# A Nanobody on Ribosomal Protein L30: Lecture Notes on a Mixed Surface

How does one loop satisfy a surface that is acidic, basic and greasy within a few residues? That was the problem posed by 50S ribosomal protein L30 from Candidatus Woesearchaeota, the target here. The binder was a nanobody, numbered sequentially along the chain shown.

Target sequence: MAKKQKAQDQQVVGEDSTLKELRQKITDNKVVLGTERVLKALREQAVERVLVARNCPDQIRNDLVHYAALVNIPIITLGLNNEELGVFCKKNFFVSVLATQ

Starting nanobody: QVQLVESGGSLVQPGGSLRLSCAASGRAYLLKTMGWFRQAPGKEREFVAAIRLSSGSTNYADSAKGRFTLSRDNTKNTVYLQMNSLKPDDTAVYYCAADIPILTSYGESDFDYWGQGTQVTVSS

Structure prediction before any mutation:
């Protein structure tokens, strides 16, 4: 019972703060967009966090979880879909996967 | 990608009322937060009110509570700021602001999209 409440409090770390940090990283040009480029950056251990759109395909998400775990990099699923995330990143294409550096 | 256009700014007498409108165009369907800021001469731009477009939930600065009401019409991608009991201290350029995510803080740097502003003058 007590462990359940503690875990829920840790999961409440707001998406708001995650998006604010992402906005700063975008401004600083410290993001990598796209699955292939993120996987390469993970292999080079040049990643702070991996972020995925709400509608990221399961196969892609599962691959990222596997490789990120090998290097102890967290993966966060955003509430934004790939269209919204693309516009948030100031791109004219959809973004399902990105990493911060 | 998103444009915001304010309208409705005017000269009104103290105690009067005014309704501001902000129409969003372009990819406005992506917006989840809209709101209003204002900037009086010689002062910094300050938050007035914000609304979460899907729920209609609002948040107001202390200076606006009880006098201003923010509402939305999602079919027109438009928000309205009804301002009642206007005072000379309300004189400012009013700016519409918007952002794609739902926001929990309402600083100037939290909003990506801005209109050009509409002047409100409260003077006898």
């Amino acid at each position: 019972m007590a462990k359940k409440q503690k875990a829920q409090d840790q999961q409440v770390v707001g998406e708001d703060s995650t998006l604010k940090e992402l906005r700063q990283k975008i401004t600083d040009n410290k993001v990598v967009l796209g699955t292939e480029r993120v996987l390469k950056a993970l292999r080079e251990q040049a990643v702070e966090r991996v972020l995925v759109a709400r509608n990221c395909p399961d196969q892609i998400r599962n691959d990222l979880v596997h490789y990120a775990a090998l290097v102890n990099i967290p993966i966060i699923t955003l509430g934004l879909n790939n269209e919204e995330l693309g516009v948030f990143c100031k791109k004219n294409f959809f973004v399902s996967v990105l990493a911060t550096q | 990608q998103v444009q915001l256009v304010e309208s409705g700014g005017s000269l009104v007498q103290p105690g009067g009322s005014l309704r501001l409108s902000c129409a969003a165009s372009g990819r406005a369907y992506l917006l989840k937060t809209m709101g209003w800021f204002r900037q009086a001469p010689g002062k910094e731009r300050e938050f007035v009110a914000a609304i979460r477009l899907s729920s209609g939930s609002t948040n107001y600065a202390d200076s606006a509570k009880g006098r201003f009401t923010l509402s939305r019409d999602n079919t027109k991608n438009t928000v309205y700021l009804q301002m009642n009991s206007l005072k000379p201290d309300d004189t400012a350029v009013y700016y519409c602001a918007a952002d794609i995510p739902i926001l929990t803080s309402y600083g100037e740097s939290d909003f990506d999209y801005w209109g050009q502003g509409t002047q409100v003058t409260v003077s006898s």

The target's site combined acidic residues (Asp16, Glu83, Glu84), basic ones (Lys20, Arg23, Lys90, Lys91) and nonpolar ones (Leu19, Leu80, Val87, Phe88). The starting nanobody met it mainly with CDR3, helped by CDR1. Each mutant below was compared with the reference, the best design so far, and replaced it only if favored. All structures and outcomes are computed estimates drawn from modelled interfaces; nobody has measured them.

## Tyr29→Phe and Asp112→Arg

This mutant paired a CDR1 swap, Tyr29→Phe, with a CDR3 swap, Asp112→Arg. It was strongly disfavored by the calculation, so the starting design stayed the reference. Tyr29 had hydrogen-bonded to target Glu83, and Asp112 had formed salt bridges with target Arg23 and Lys90. Neither new side chain could be placed reliably. Arginine probably repelled those two basic residues, but the pair of swaps leaves the blame unassigned.

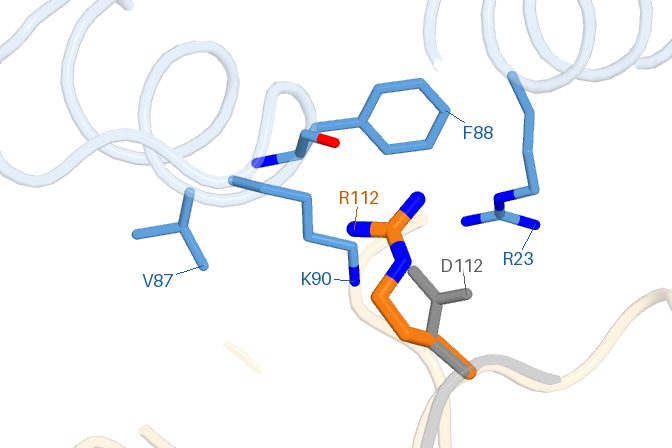
Asp112→Arg laid onto the earlier design's pose, with the old side chain in gray, the new one in orange and target Arg23, Val87, Phe88 and Lys90 in blue. Each close-up shows one of several predicted models, with close polar atoms joined by dashes; a bond that most other predictions lack is treated as absent in the text.

## Thr104→His

Here Thr104, in the middle of CDR3, became histidine. The calculation disfavored the swap, and the reference was kept. Threonine had hydrogen-bonded to target Asp16 and rested against it. The model gave no dependable position for histidine, perhaps because the larger ring did not suit a spot that had held a small side chain.

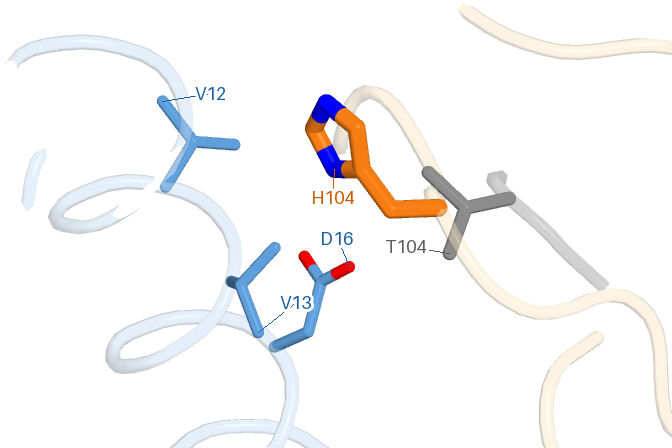
Thr104→His, with target Val12, Val13 and Asp16.

## Thr104→Asp

The same threonine was next exchanged for aspartate. This mutant too was disfavored by the calculation, and the reference did not change. The contact with target Asp16 could no longer be modelled with confidence. A likely reason is charge: the swap set one acidic side chain facing another.

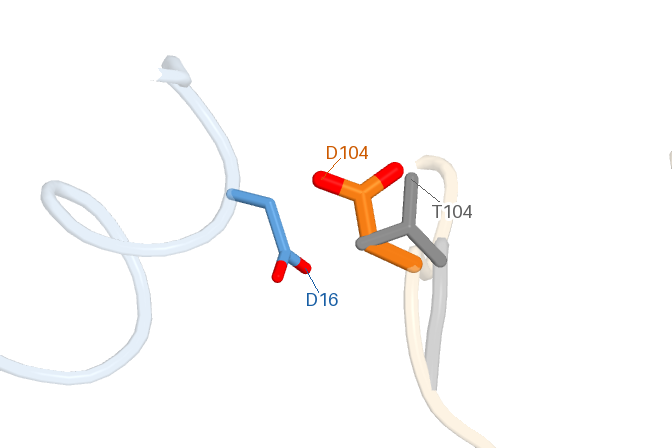
Thr104→Asp laid onto the earlier design's pose, with target Asp16.

## Pro101→Ile and Leu103→Phe

Two CDR3 swaps came together, Pro101→Ile and Leu103→Phe. The calculation favored the mutant, which became the new reference. Pro101 had touched target Leu19 and Phe88; Ile101 kept both and added Leu80. Leu103 had made no steady contact, whereas Phe103 lay against Asp16 and Lys20. Nearby, Ile100 gained contact with Phe88, and the backbone of Thr104 gained a hydrogen bond to Asp16. Greater nonpolar coverage may explain the gain, though the two swaps cannot be credited separately.

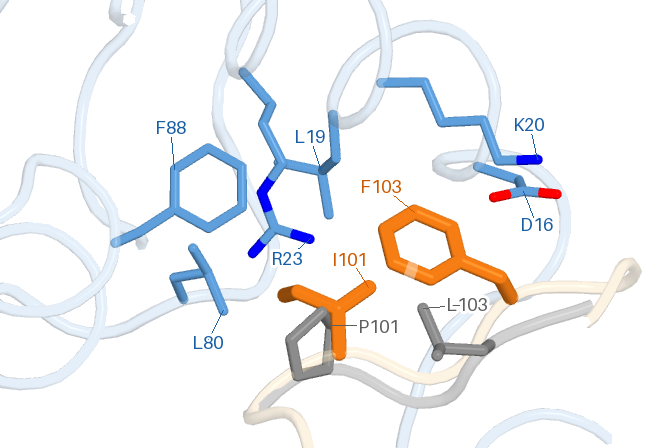
Pro101→Ile and Leu103→Phe, with the old binder laid onto the new pose and target Asp16, Leu19, Lys20, Arg23, Leu80 and Phe88.

## Asp112→Glu

Asp112 became glutamate, an acid with a slightly longer side chain. The calculation favored this swap, and Glu112 was carried forward. Both salt bridges, to target Arg23 and Lys90, survived. Elsewhere the changes were mixed: Ile102 gained a backbone hydrogen bond to Gln11, while Ile101 lost Leu80 and Phe103 lost Asp16. Keeping the negative charge fits the result, but the contacts do not show why glutamate should surpass aspartate.

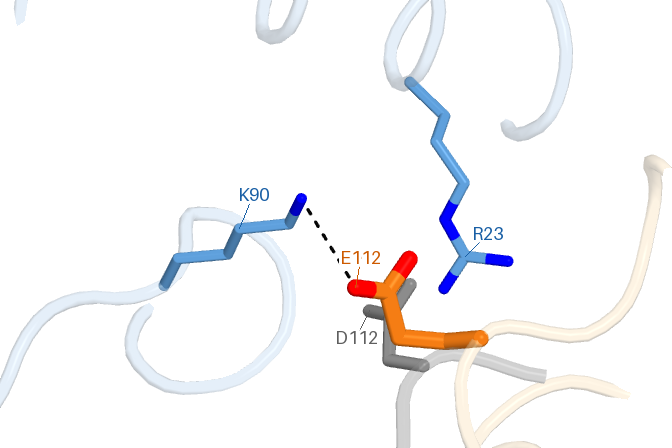
Asp112→Glu, with target Arg23 and Lys90.

## Tyr106→Phe

This swap removed only the hydroxyl of Tyr106 in CDR3. The mutant was disfavored by the calculation, so Tyr106 stayed. Neither tyrosine nor phenylalanine touched the target steadily, yet the modelled pose shifted. Phe103 gained Asp16 and Leu19, while Ile102 lost its backbone hydrogen bond to Gln11. With gains and losses mixed, the contacts do not explain the outcome.

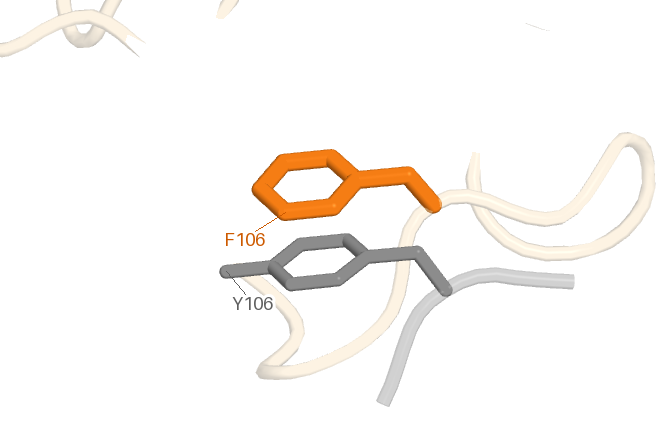
Tyr106→Phe, with no target residue close enough to be drawn.

## Ile100→Arg

Ile100, near the start of CDR3, was replaced by arginine. The calculation strongly disfavored the change, and the reference was retained. Isoleucine had sat against target Val87 and Phe88; arginine had no trustworthy placement. The probable cause is polarity, since a charged side chain is a poor substitute where the partners are nonpolar.

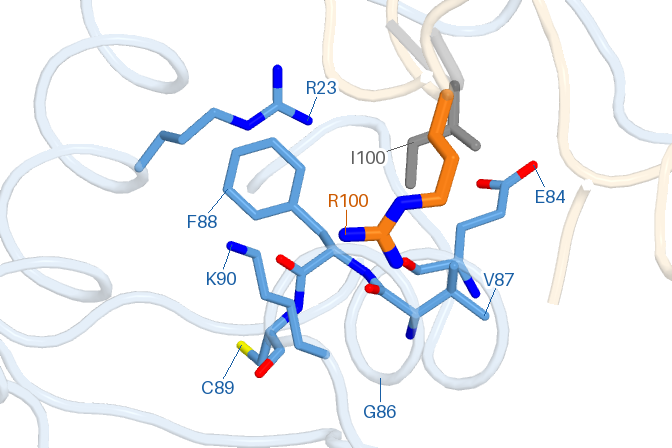
Ile100→Arg laid onto the earlier design's pose, with target Arg23, Glu84, Gly86, Val87, Phe88, Cys89 and Lys90.

## Asp99→Asn and Ile102→Val

This CDR3 pair neutralized Asp99 and trimmed Ile102 to valine. It was disfavored by the calculation and not carried forward. Asp99 had formed a salt bridge with target Arg23; Asn99 made no steady contact. Ile102 had touched Asp9 and Gln11, but Val102 only grazed Asp16. The pose also moved, and Asp110 lost its backbone hydrogen bond to Arg23. Loss of charge at position 99 is a plausible contributor, but the swaps were not tested apart here.

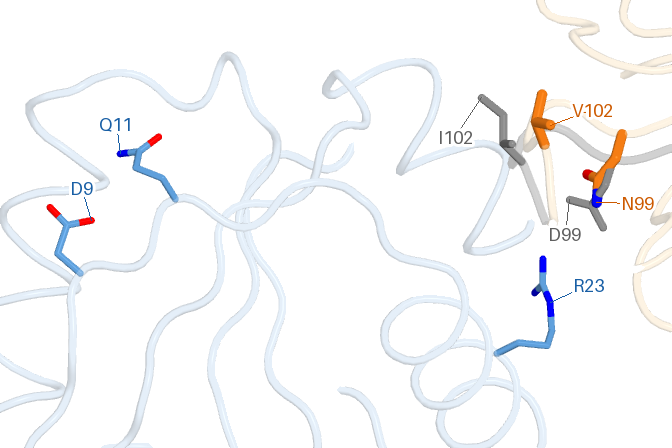
Asp99→Asn and Ile102→Val, with target Asp9, Gln11 and Arg23.

## Ser109→Glu

Ser109, late in CDR3, became glutamate. Despite the basic residues nearby, the mutant was strongly disfavored by the calculation, and serine remained. Ser109 had made no steady contact in this reference. Glu109 came only marginally close to target Arg23, with no salt bridge, and the pose shifted. The contacts give no clear reason for so large a penalty; they show only that the added charge found no firm partner.

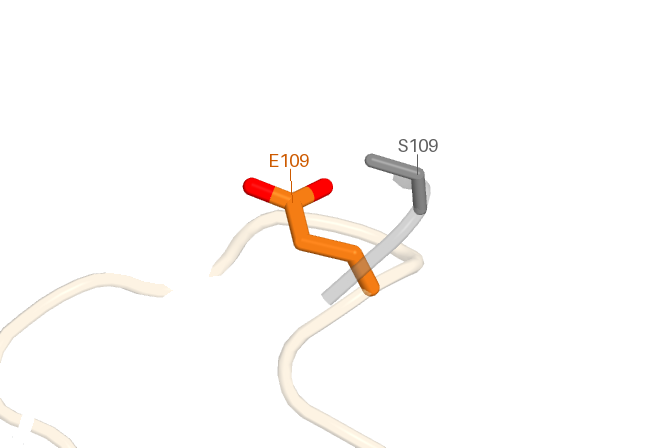
Ser109→Glu, with no target residue close enough to be drawn.

## Ile100→Leu, Ile102→Val, Phe103→Leu and Thr104→Ser

Four neighboring CDR3 residues changed at once, all to similar or smaller side chains. The calculation strongly disfavored the combination, and the reference stood. Leu100 kept target Val87 but lost Phe88, while Leu103 had only slight contact with Asp16 and Lys20, where Phe103 had rested firmly on Lys20. Ser104, by contrast, kept every contact that Thr104 had made with Asp16. Weaker nonpolar packing may have contributed, but no single swap can be blamed.

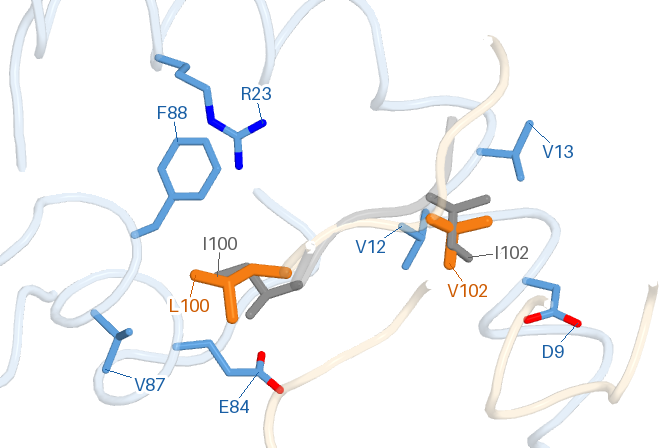
Ile100→Leu and Ile102→Val, with target Asp9, Val12, Val13, Arg23, Glu84, Val87 and Phe88.

## Arg27→His, Asn59→His, Ile102→Val and Thr104→Ser

This mutant joined Arg27→His in CDR1, Asn59→His in CDR2, and Ile102→Val and Thr104→Ser in CDR3. It was favored by the calculation, and all four swaps entered the reference. Arg27 gave up a salt bridge with target Glu83, and His27 lay against Val87 instead. Position 59 made no steady contact before or after. Val102 lost the contacts with Asp9 and Gln11, while Ser104 kept both hydrogen bonds to Asp16. Phe103 gained Asp16 and Leu19, and Ile101 regained Leu80. That added packing may have helped, but its source among the four swaps is unresolved.

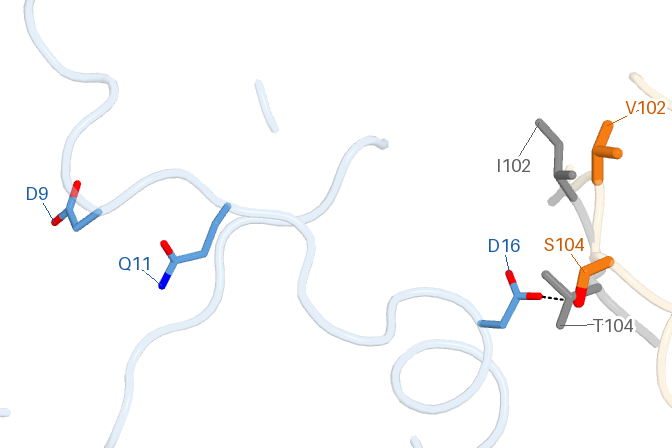
Thr104→Ser and Ile102→Val, with target Asp9, Gln11 and Asp16.

## Ser104→Asn

Ser104 was exchanged for asparagine, another neutral polar residue. The calculation neither favored nor disfavored it, and the reference kept serine. Both of serine's hydrogen bonds to target Asp16, one from its side chain and one from its backbone, disappeared, leaving Asn104 in marginal contact. An unchanged outcome suggests that those bonds contributed little to the prediction, or that something unseen offset their loss.

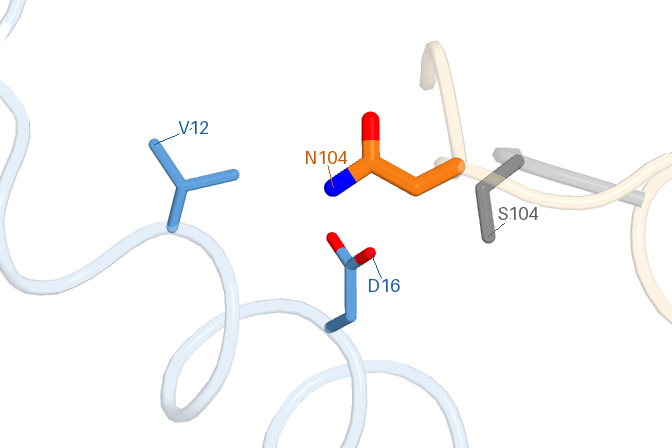
Ser104→Asn, with target Val12 and Asp16.

## Asp110→Gln

Asp110 in CDR3 lost its charge on becoming glutamine. The mutant was disfavored by the calculation, so aspartate was retained. Asp110 had formed a salt bridge with target Lys20; Gln110 made only slight contact with that lysine, and Ser109 lost its own hydrogen bond to it. The likely reason is that a neutral side chain cannot replace the charge pairing.

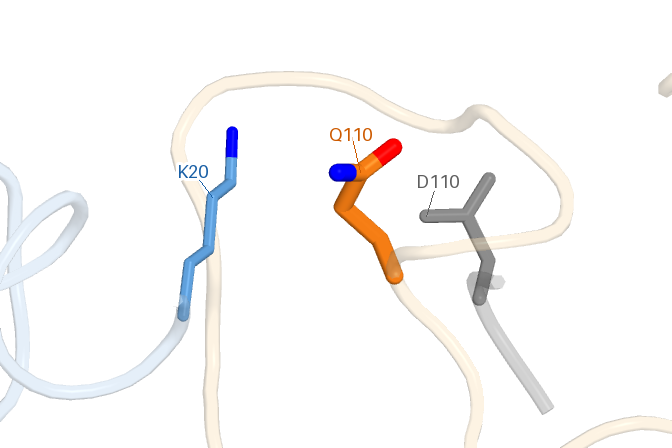
Asp110→Gln, with target Lys20.

## Glu112→Asn

Glu112 was replaced by asparagine, which is shorter and uncharged. The calculation strongly disfavored the swap, and the reference kept glutamate. Asn112 still lay against target Arg23, but the salt bridges to Arg23 and Lys90 were gone. Tyr113 gained a side-chain hydrogen bond to the backbone of Val87, evidently without compensating. Loss of negative charge beside two basic residues is the simplest inference.

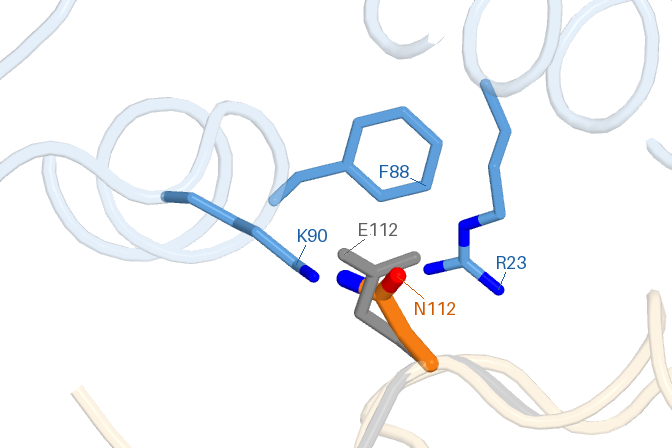
Glu112→Asn, with the old binder laid onto the new pose and target Arg23, Phe88 and Lys90.

## Ile101→Val

Ile101 was shortened to valine, still branched and nonpolar. The calculation favored the mutant, and Val101 joined the reference. Both side chains touched the same target residues, Leu19, Leu80 and Phe88. The smaller side chain may simply fit better, but unchanged contacts cannot confirm it.

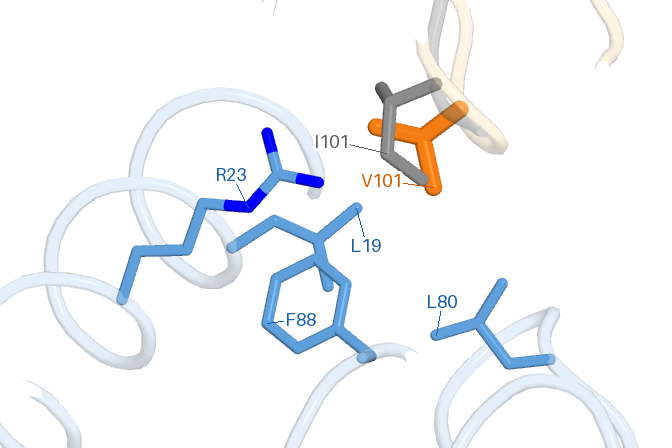
Ile101→Val, with target Leu19, Arg23, Leu80 and Phe88.

## Asp99→Tyr

At position 99, aspartate gave way to tyrosine. The calculation strongly disfavored the swap, and Asp99 stayed. Tyr99 gained contact with target Phe88 but lost the salt bridge to Arg23. Glu112 lost its salt bridge to Arg23 as well, though Phe103 now touched that arginine. The new aromatic contact apparently did not repay the lost charge pairing.

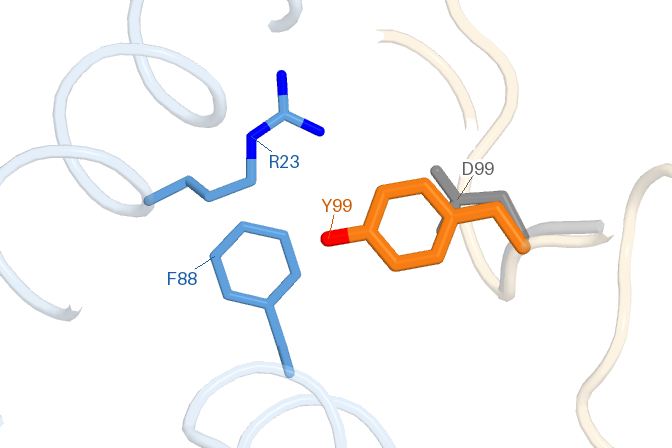
Asp99→Tyr, with target Arg23 and Phe88.

## Phe103→Lys

Phe103 in CDR3 became lysine. The mutant was strongly disfavored by the calculation, and phenylalanine was kept. Lys103 formed a salt bridge with target Asp16 but gave up the packing on Leu19 and Lys20. The pose shifted, and Asp99 lost its salt bridge with Arg23. One new charge pair probably could not offset the lost nonpolar contact and the disturbance nearby.

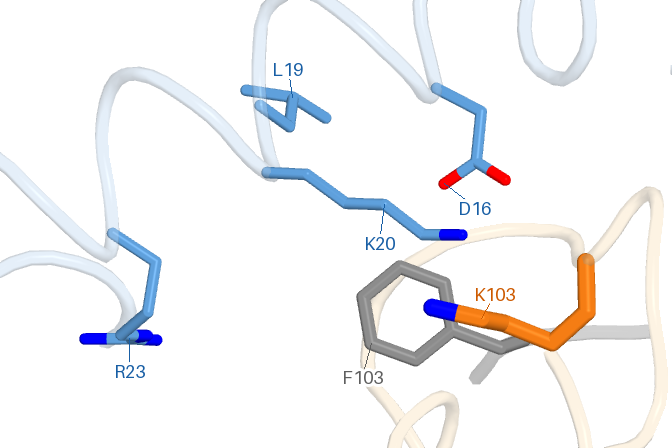
Phe103→Lys, with target Asp16, Leu19, Lys20 and Arg23.

## Phe103→Leu

Here Phe103 became leucine, nonpolar but smaller and not aromatic. The calculation strongly disfavored it, and the reference was unchanged. Leu103 made no steady contact, whereas Phe103 had covered target Asp16, Leu19 and Lys20. The backbone of Ser104 also lost its hydrogen bond to Asp16. Leucine was probably too small to maintain that coverage.

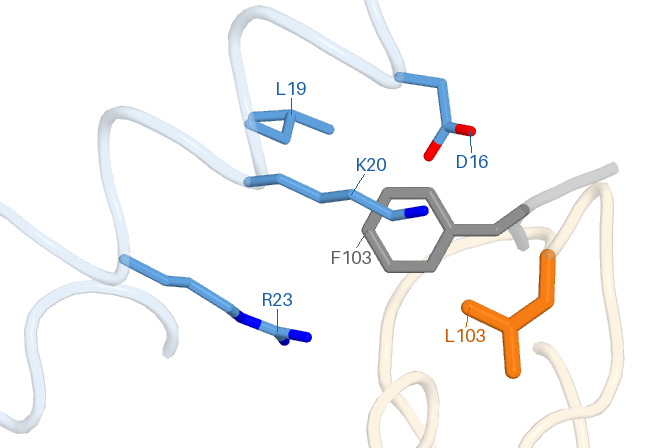
Phe103→Leu, with target Asp16, Leu19, Lys20 and Arg23.

## The resulting design

The best design overall was therefore the Ile101→Val mutant, strongly favored by the calculation over the starting nanobody. It differed from the start by Arg27→His, Asn59→His, Pro101→Val, Ile102→Val, Leu103→Phe, Thr104→Ser and Asp112→Glu.

Final sequence: QVQLVESGGSLVQPGGSLRLSCAASGHAYLLKTMGWFRQAPGKEREFVAAIRLSSGSTHYADSAKGRFTLSRDNTKNTVYLQMNSLKPDDTAVYYCAADIVVFSSYGESDFEYWGQGTQVTVSS

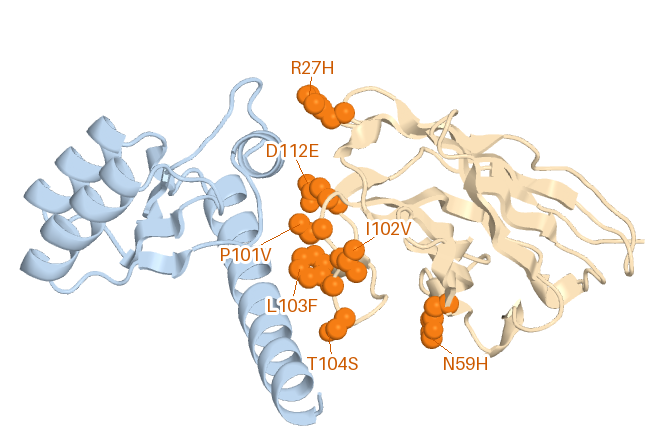
The whole final complex, with the target in pale blue, the binder in pale orange and the side chains that differ from the start as orange spheres.

## What this target wants from a binder

The predictions favored a CDR3 that offers acids to the target's basic patch and nonpolar side chains to its greasy one. Position 112 gave the clearest charge lesson: glutamate surpassed aspartate, while asparagine failed badly, as did arginine in a paired mutant. Aspartate was also preferred at 110, facing Lys20, and at 99, facing Arg23, although the asparagine test at 99 included a second swap. More acid was not automatically better, as Ser109→Glu showed.

For the nonpolar patch, the predictions favored valine at 101 and phenylalanine at 103, where neither leucine nor lysine could substitute. Isoleucine remained the best choice seen at 100: arginine was strongly disfavored, and leucine was tested only within a losing group.

Position 104, beside Asp16, accepted small, neutral, polar residues; serine and asparagine came out level, while histidine and aspartate were disfavored. Tyr106 was worth keeping, for reasons the contacts do not reveal. The histidines at 27 and 59 and the valine at 102 arrived in a favored group, so their separate value is unknown, as is the effect of removing the Tyr29 hydroxyl. In short, the predictions favor matching charge with opposite charge, keeping the nonpolar contacts well covered, and not trading either for a single new contact.